# A nanobody against the sheet and helix face of RsfS

The nanobody covered a surface of ribosomal silencing factor RsfS where a β-sheet met a helical stretch rich in aromatic residues. Hydrophobic side chains filled the middle of this surface, with acidic residues and loops around them. No binding was measured for this review, and every structure and effect described is a prediction.

Target sequence: MQAEQLKDLVVTALENIKAQDVSVIDVRDRTSVTDYMVLASGTSSRHVKSLADSVVSDAKDQGVKANNVEGAGGSDWILVDLGDVVVHLMMPAAREFYDLERFWRDAPDVGAAGSE

Starting nanobody: EVQLVESGGGVVQPGRSLRLSCAASGFRLFLLFMHWVRQAPGKGLEWIGNIMGMDNTKYNPSLKSLVTISRDDSTNTLYLQMNSLRAEDTAIYYCARDGPGELLFLLDRDEEYWGKGTLVTVSS

Backbone model:
Amino acid sequence: MQAEQLKDLVVTALENIKAQDVSVIDVRDRTSVTDYMVLASGTSSRHVKSLADSVVSDAKDQGVKANNVEGAGGSDWILVDLGDVVVHLMMPAAREFYDLERFWRDAPDVGAAGSE
Amino acid sequence: EVQLVESGGGVVQPGRSLRLSCAASGFRLFLLFMHWVRQAPGKGLEWIGNIMGMDNTKYNPSLKSLVTISRDDSTNTLYLQMNSLRAEDTAIYYCARDGPGELLFLLDRDEEYWGKGTLVTVSS
Repeated sequence: MQAEQLKDLVVTALENIKAQDVSVIDVRDRTSVTDYMVLASGTSSRHVKSLADSVVSDAKDQGVKANNVEGAGGSDWILVDLGDVVVHLMMPAAREFYDLERFWRDAPDVGAAGSE
Repeated sequence: EVQLVESGGGVVQPGRSLRLSCAASGFRLFLLFMHWVRQAPGKGLEWIGNIMGMDNTKYNPSLKSLVTISRDDSTNTLYLQMNSLRAEDTAIYYCARDGPGELLFLLDRDEEYWGKGTLVTVSS
């Protein structure tokens, strides 16, 4: 499955169970480690876990096995590493505290240079 | 299985430089906050700095001019470069990760989330 298709599958899985504040960051021009970062919030720890389970299950149904799932044992932050897509599922407080998006958004973008 | 293994410690003369390594397995360093921390004999833990994402680093202000943290994502290895070493830099140096299910600076050290350390002795 191509990275963009996998990213779309992840976003759909999250939206289907009402994830909050879904954010997609394309990092293909910034690093070779992965292609997309997807961030989303849950309204409770149980909801965060359900989001992670849905992502893992939907990816598996399309032949993509997660490389790693971190924090599934009751964390307010679960990381699902699908290889080309990395998914961060967080309670709003954890998402605000770690502010992961700034580390990817603050990097120079190829498109940003063209807009000046 | 998560493992962090520090190396590169040893005896070094004052004024010299030393690069420490932290080899990680069971997870990708790129995805998490990675920290260097040290403990001098008879002292508490001292945070050196961290790295996250696209080489975004932060440092303890008292050490900022003396240290550099870097990461090689192809070998999954974290580095600490230390310059102009002084006797007070003698310590056990640890790498540690900070991510889902971990509160590095708020909880007791856990071997799963910390390396075992590498000793640096700065001595003439």

Residues are numbered sequentially along each chain, without an antibody numbering scheme.

In the starting binder's CDR1, Arg28 formed a salt bridge with target Asp81, while Phe30, Leu31 and Phe33 lay on largely hydrophobic patches. CDR2 covered target Phe103 and Trp104. In CDR3, Arg97 paired with target Glu70, and Pro100 rested against target Glu70 and Trp77. Each mutant was compared with the baseline, the best design up to that point.

## The sheet at Trp77 and the helix at Phe103

Tyrosine in place of Gly26 and phenylalanine in place of Pro100 on the binder lowered predicted binding relative to the baseline. Gly26 had only grazed target Asn68, while Pro100 had fitted against the sheet. The mutant could not be placed reliably on the target, so neither replacement could be singled out.

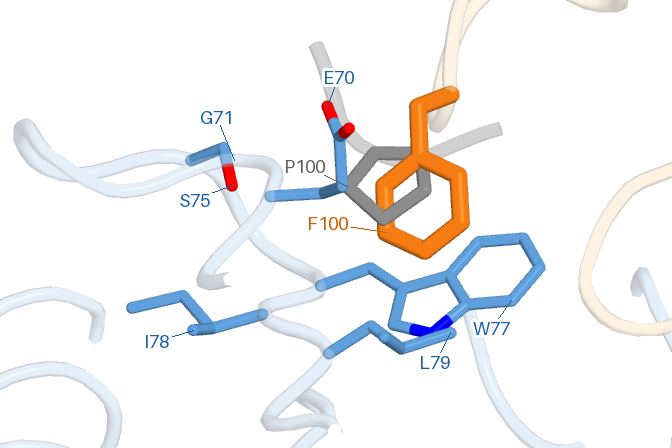
Phenylalanine in place of binder Pro100 near target Glu70 and Trp77, with the old side chain gray, the new one orange and target residues blue. Here and below, any dashes link polar atoms that lie close in one sampled model; the discussion ignores those that don't recur across predictions.

Between the baseline and a mutant with leucine in place of Met54 and histidine in place of Asn56, the better predicted binder was the mutant. Leu54 kept the packing against target Arg30, Thr31 and Trp104 and added a hydrogen bond between its backbone and that of target Phe103. His56 preserved the asparagine's contacts with Phe103, also bonded to the backbone of target Asp106, and lay against target Asp106 and Pro108. This wider reach may have outweighed two packing contacts lost in CDR1. Both replacements were carried forward.

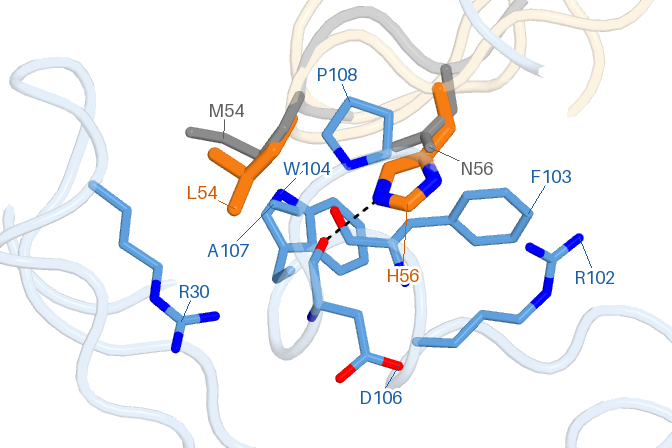
Leucine and histidine in place of binder Met54 and Asn56, with target Arg30, Phe103, Trp104, Asp106 and Pro108.

Leucine in place of Phe30 with glycine in place of Asp55 left predicted binding about the same, and the baseline stood. The smaller Leu30 still met target Val33 and Trp104 but no longer reached Thr31, and binder Asp73 lost its contact with Val33. Binder position 55 only brushed target Pro108 in either form.

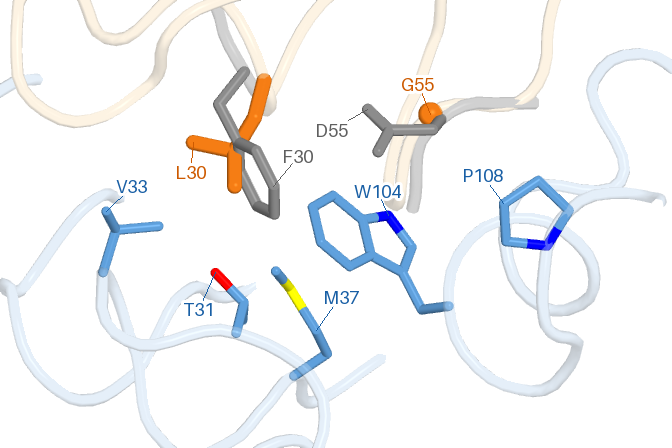
Leucine and glycine in place of binder Phe30 and Asp55, with target Thr31, Val33, Trp104 and Pro108.

Histidine in place of Met52, glutamate in place of His56 and tryptophan in place of Pro100 on the binder took predicted binding far below the baseline. No dependable complex emerged. The original residues had engaged the target's helix, adjoining loop and sheet, so the mutant may have disturbed several supports at once.

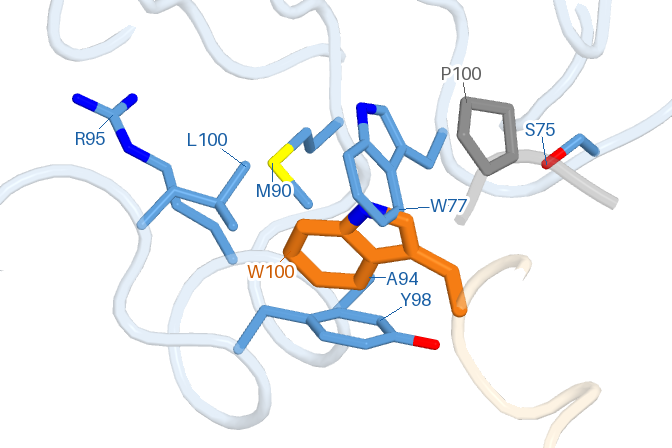
Tryptophan in place of binder Pro100, laid onto the earlier design's pose near target Trp77, Met90 and Tyr98.

Of the baseline and a mutant with tryptophan in place of Phe33, tyrosine in place of Met52 and glycine in place of Asp55, the mutant was expected to bind better. Trp33 stayed on target Leu100 and Phe103 and exchanged Tyr98 for Trp77. Tyr52 retained target Phe103 and Trp104, added Leu100 and hydrogen-bonded to Trp104. The larger rings plausibly filled this aromatic patch more fully, though their effects were not separated. Binder Phe30 also gained target Val86, while Leu54 lost its backbone hydrogen bond. All three replacements entered the baseline.

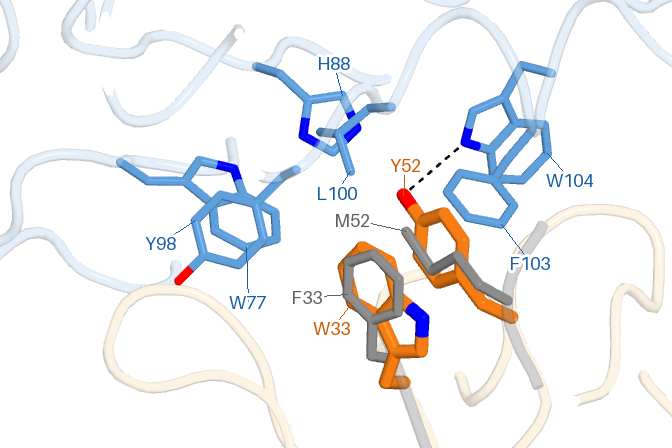
Tryptophan and tyrosine in place of binder Phe33 and Met52, among target Trp77, Leu100, Phe103 and Trp104.

## The rim around Asp81, Trp77 and Val33

Threonine in place of Gly26 with histidine in place of Arg28 made a worse predicted binder. Arg28 had combined its salt bridge with hydrogen bonds to the backbone of target Val33 and Gly83. Histidine, shorter and mostly uncharged, hardly reached target Asp81, which probably explained the decline. Thr26 found no lasting partner, and binder Phe30 lost target Val86.

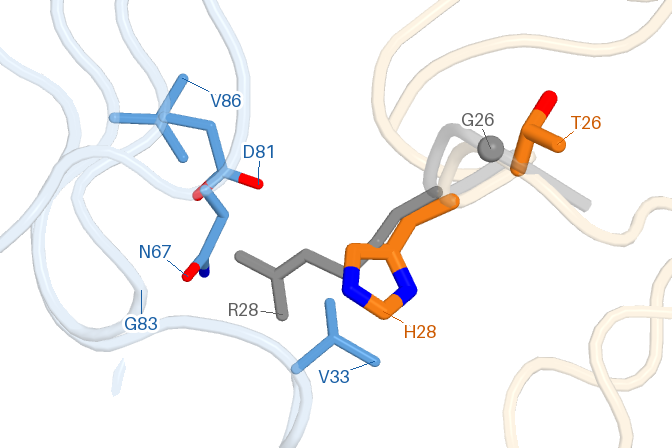
Histidine and threonine in place of binder Arg28 and Gly26, with target Val33, Asp81 and Gly83.

Histidine in place of Lys58 and tryptophan in place of Pro100 on the binder reduced modelled binding from the baseline. His58 met target Phe103, where lysine had held no stable contact, and Trp100 added target Gly71 and Leu79 to the proline's partners. These gains did not explain the result.

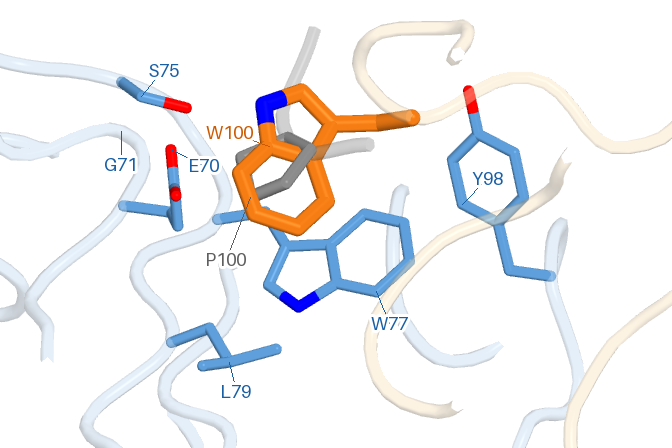
Tryptophan in place of binder Pro100, beside target Glu70, Gly71, Trp77 and Leu79.

Against a mutant with tyrosine in place of Leu54 and asparagine in place of both Lys58 and Pro100, the baseline was by far the better predicted binder. Leu54 had nestled among target Arg30, Thr31, Trp104 and Pro108. Tyrosine may have been too bulky there, or asparagine too polar for target Trp77, but the mutant's placement was too uncertain to tell.

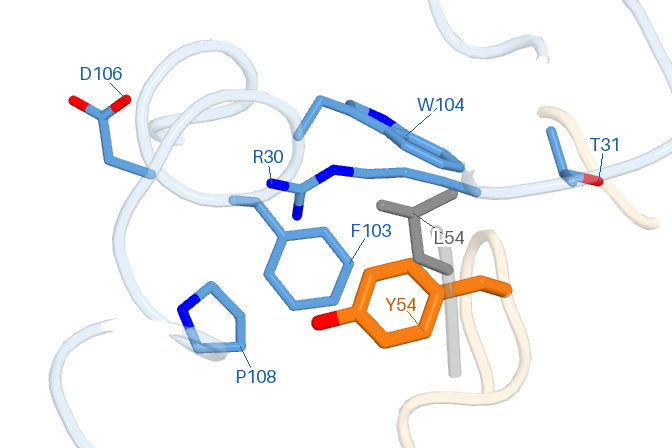
Tyrosine in place of binder Leu54, with target Arg30, Thr31, Trp104 and Pro108.

Tyrosine in place of Phe30 with asparagine in place of Lys58 gave a weaker binder in the predictions. Tyr30 gained a hydrogen bond to the backbone of target Val33 but lost target Val86, and Asn58 merely skimmed target Glu116. Burying a hydroxyl in this hydrophobic spot may have cost more than the bond returned.

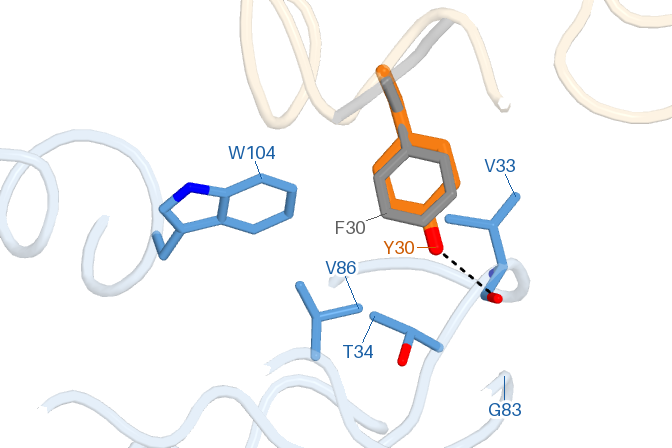
Tyrosine in place of binder Phe30, among target Val33, Thr34, Val86 and Trp104.

## CDR3 and the surroundings of target Glu70

Proline in place of Leu103 and threonine in place of Asp108 on the binder raised predicted binding above the baseline. Neither position touched the target consistently before or after, so contacts offered no explanation. Proline restricts the backbone and might have steadied CDR3, but the threonine could equally have mattered. Both were kept.

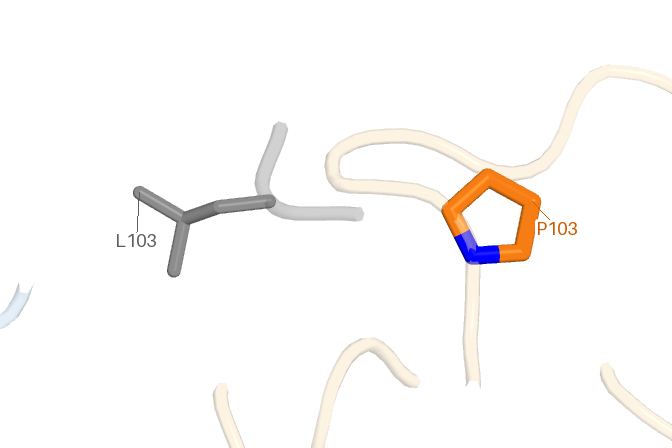
Proline in place of binder Leu103, with the old binder laid onto the new pose and no target residue close enough to draw.

Between the baseline and a mutant with valine in place of Pro100 and aspartate in place of Glu102, the predictions preferred the baseline. Val100 added packing against target Gly71 and Leu79. Glu102 had sat near the like-charged target Glu70, whereas Asp102 only grazed target Tyr98. Neither shift looked harmful, so the cost may have lain in loop shape.

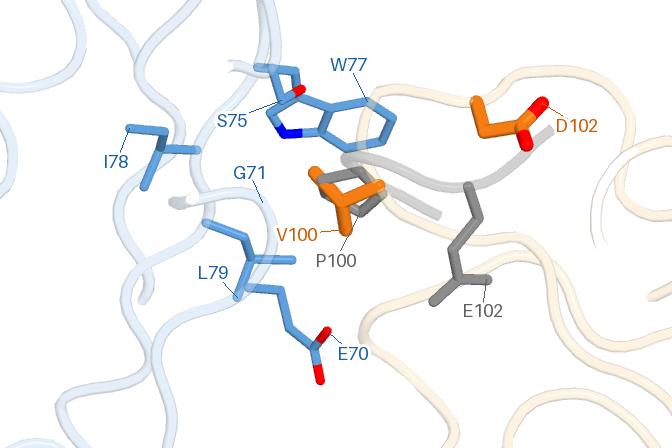
Valine and aspartate in place of binder Pro100 and Glu102, with target Glu70, Gly71, Trp77 and Leu79.

Phenylalanine in place of Leu32, valine in place of Pro100 and tyrosine in place of Leu104 produced a poorer modelled binder. Leu32 had lightly touched target Leu79, while Phe32 leaned on target Glu70. Val100 picked up target Leu79, and Tyr104 reached target Phe97. However, binder Phe30 lost target Val86 and His56 lost target Ala107, suggesting a shifted fit. Binder Glu102 also left the vicinity of Glu70.

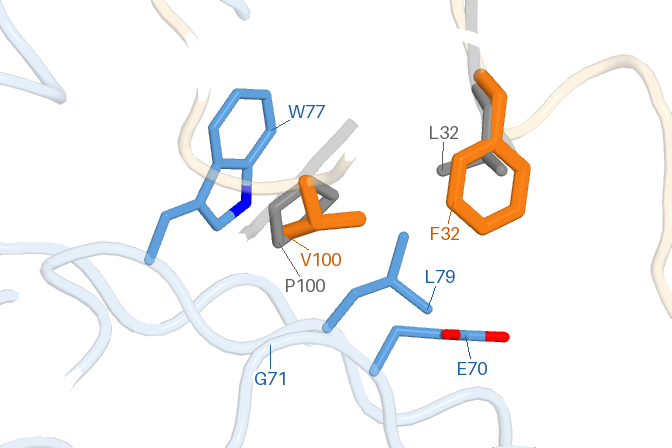
Valine and phenylalanine in place of binder Pro100 and Leu32, near target Glu70, Trp77 and Leu79.

With phenylalanine in place of both Leu32 and Glu111 and valine in place of Pro100 on the binder, computed binding fell below the baseline. Phe32 again met target Glu70, Val100 held only target Trp77, and position 111 had no settled contact in either form. Binder Phe30 and Glu102 again parted from target Val86 and Glu70, respectively.

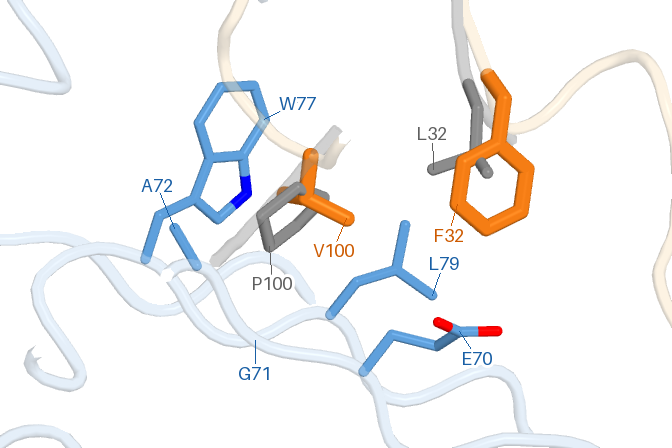
Valine and phenylalanine in place of binder Pro100 and Leu32, with target Glu70, Ala72 and Trp77.

Of the baseline and a mutant with phenylalanine in place of Leu32 and leucine in place of Arg109, the stronger expected binder was the baseline. Position 109 did not engage the target either way. Phe32 lay on target Glu70, and the same changes at binder Phe30 and Glu102 followed, this time with Pro100 intact.

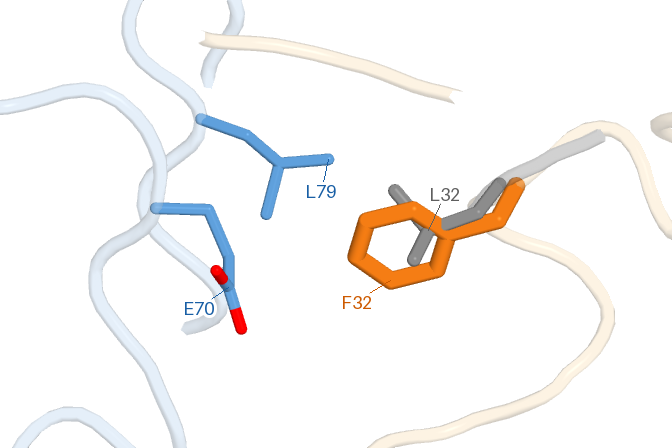
Phenylalanine in place of binder Leu32, beside target Glu70 and Leu79.

## The contacts at target Trp104 and across the sheet

Leucine in place of Gly53, glutamate in place of Pro100 and alanine in place of Gly101 made a far worse predicted binder. The glycines had lightly touched target Trp104 and Ser75, respectively. New side chains might have crowded those spots, and glutamate might have repelled target Glu70, but there was no trustworthy complex to check.

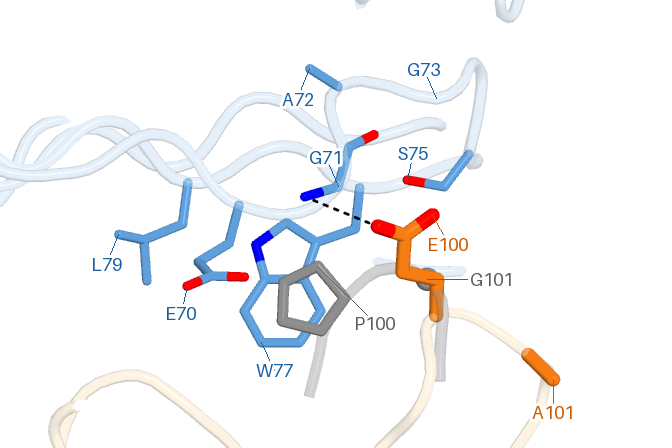
Glutamate and alanine in place of binder Pro100 and Gly101, near target Glu70, Ser75 and Trp77.

Leucine in place of Tyr52, isoleucine in place of Gly53 and arginine in place of Leu54 on the binder cut predicted binding sharply from the baseline. All three original residues had bordered target Trp104. The mutant had no well-defined binding mode, so the lost ring and hydrogen bond, the added bulk and the new charge all remained possible causes.

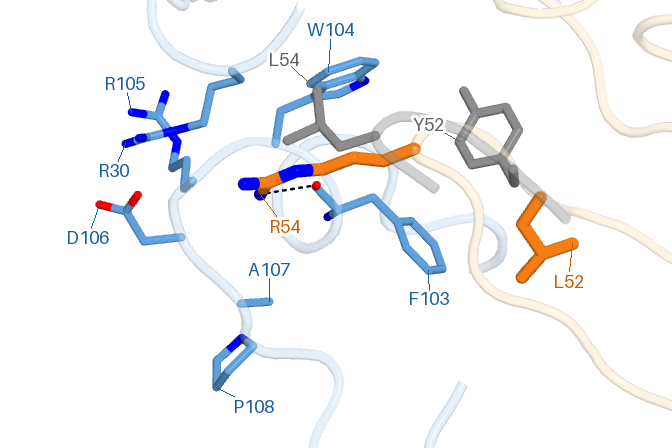
Arginine and leucine in place of binder Leu54 and Tyr52, with target Arg30, Phe103 and Trp104.

Compared with a mutant carrying phenylalanine in place of both Leu32 and Glu111, the baseline was the better predicted binder. Phe111 found no regular partner, and Phe32 pressed on target Glu70. As in every Phe32 mutant, binder Phe30 lost target Val86 and Glu102 moved away from Glu70. The ring may have displaced CDR1, although it was never tested alone.

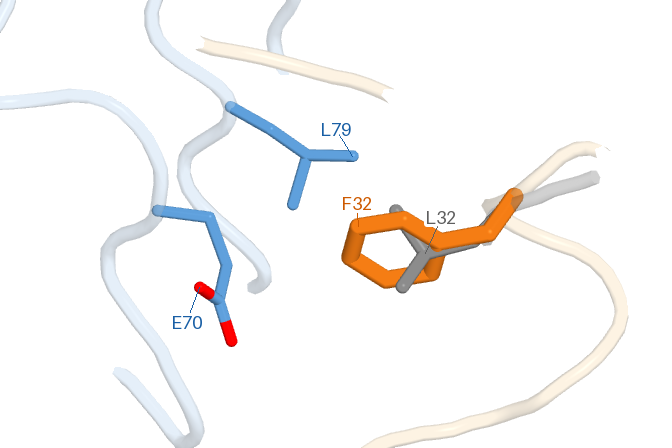
Phenylalanine in place of binder Leu32, with target Glu70 and Leu79.

## The interface as a whole

The best design carried Trp33, Tyr52, Leu54, Gly55, His56, Pro103 and Thr108. It was predicted to bind far better than the starting nanobody, with a confidently modelled interface.

Final nanobody: EVQLVESGGGVVQPGRSLRLSCAASGFRLFLLWMHWVRQAPGKGLEWIGNIYGLGHTKYNPSLKSLVTISRDDSTNTLYLQMNSLRAEDTAIYYCARDGPGEPLFLLTRDEEYWGKGTLVTVSS

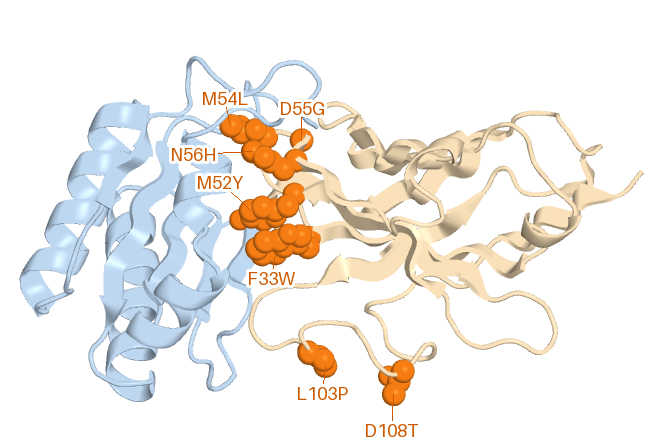
The whole final complex, with the target pale blue, the binder pale orange and side chains that differ from the start as orange spheres.

The predictions favored aromatic side chains at binder positions 33 and 52, against target Leu100 and Phe103, with Tyr52 also hydrogen-bonding to Trp104. Beside them, they favored an aliphatic Leu54 and a His56 able to reach the backbone of target Asp106. Hydrophobic residues at binder positions 30 and 31 covered target Val86, and arginines at 28 and 97 paired with target Asp81 and Glu70. In CDR3, the preference was for Pro100 against target Trp77, with Pro103 and Thr108 outside the steady contacts.

The predictions disfavored mutants that removed binder Arg28, put tyrosine at 30 or phenylalanine at 32, gave Gly53 a bulky side chain, placed tyrosine or arginine at 54, or replaced Pro100, even when contacts were gained. Each of these came with other replacements, so they remain cautions inferred from combinations.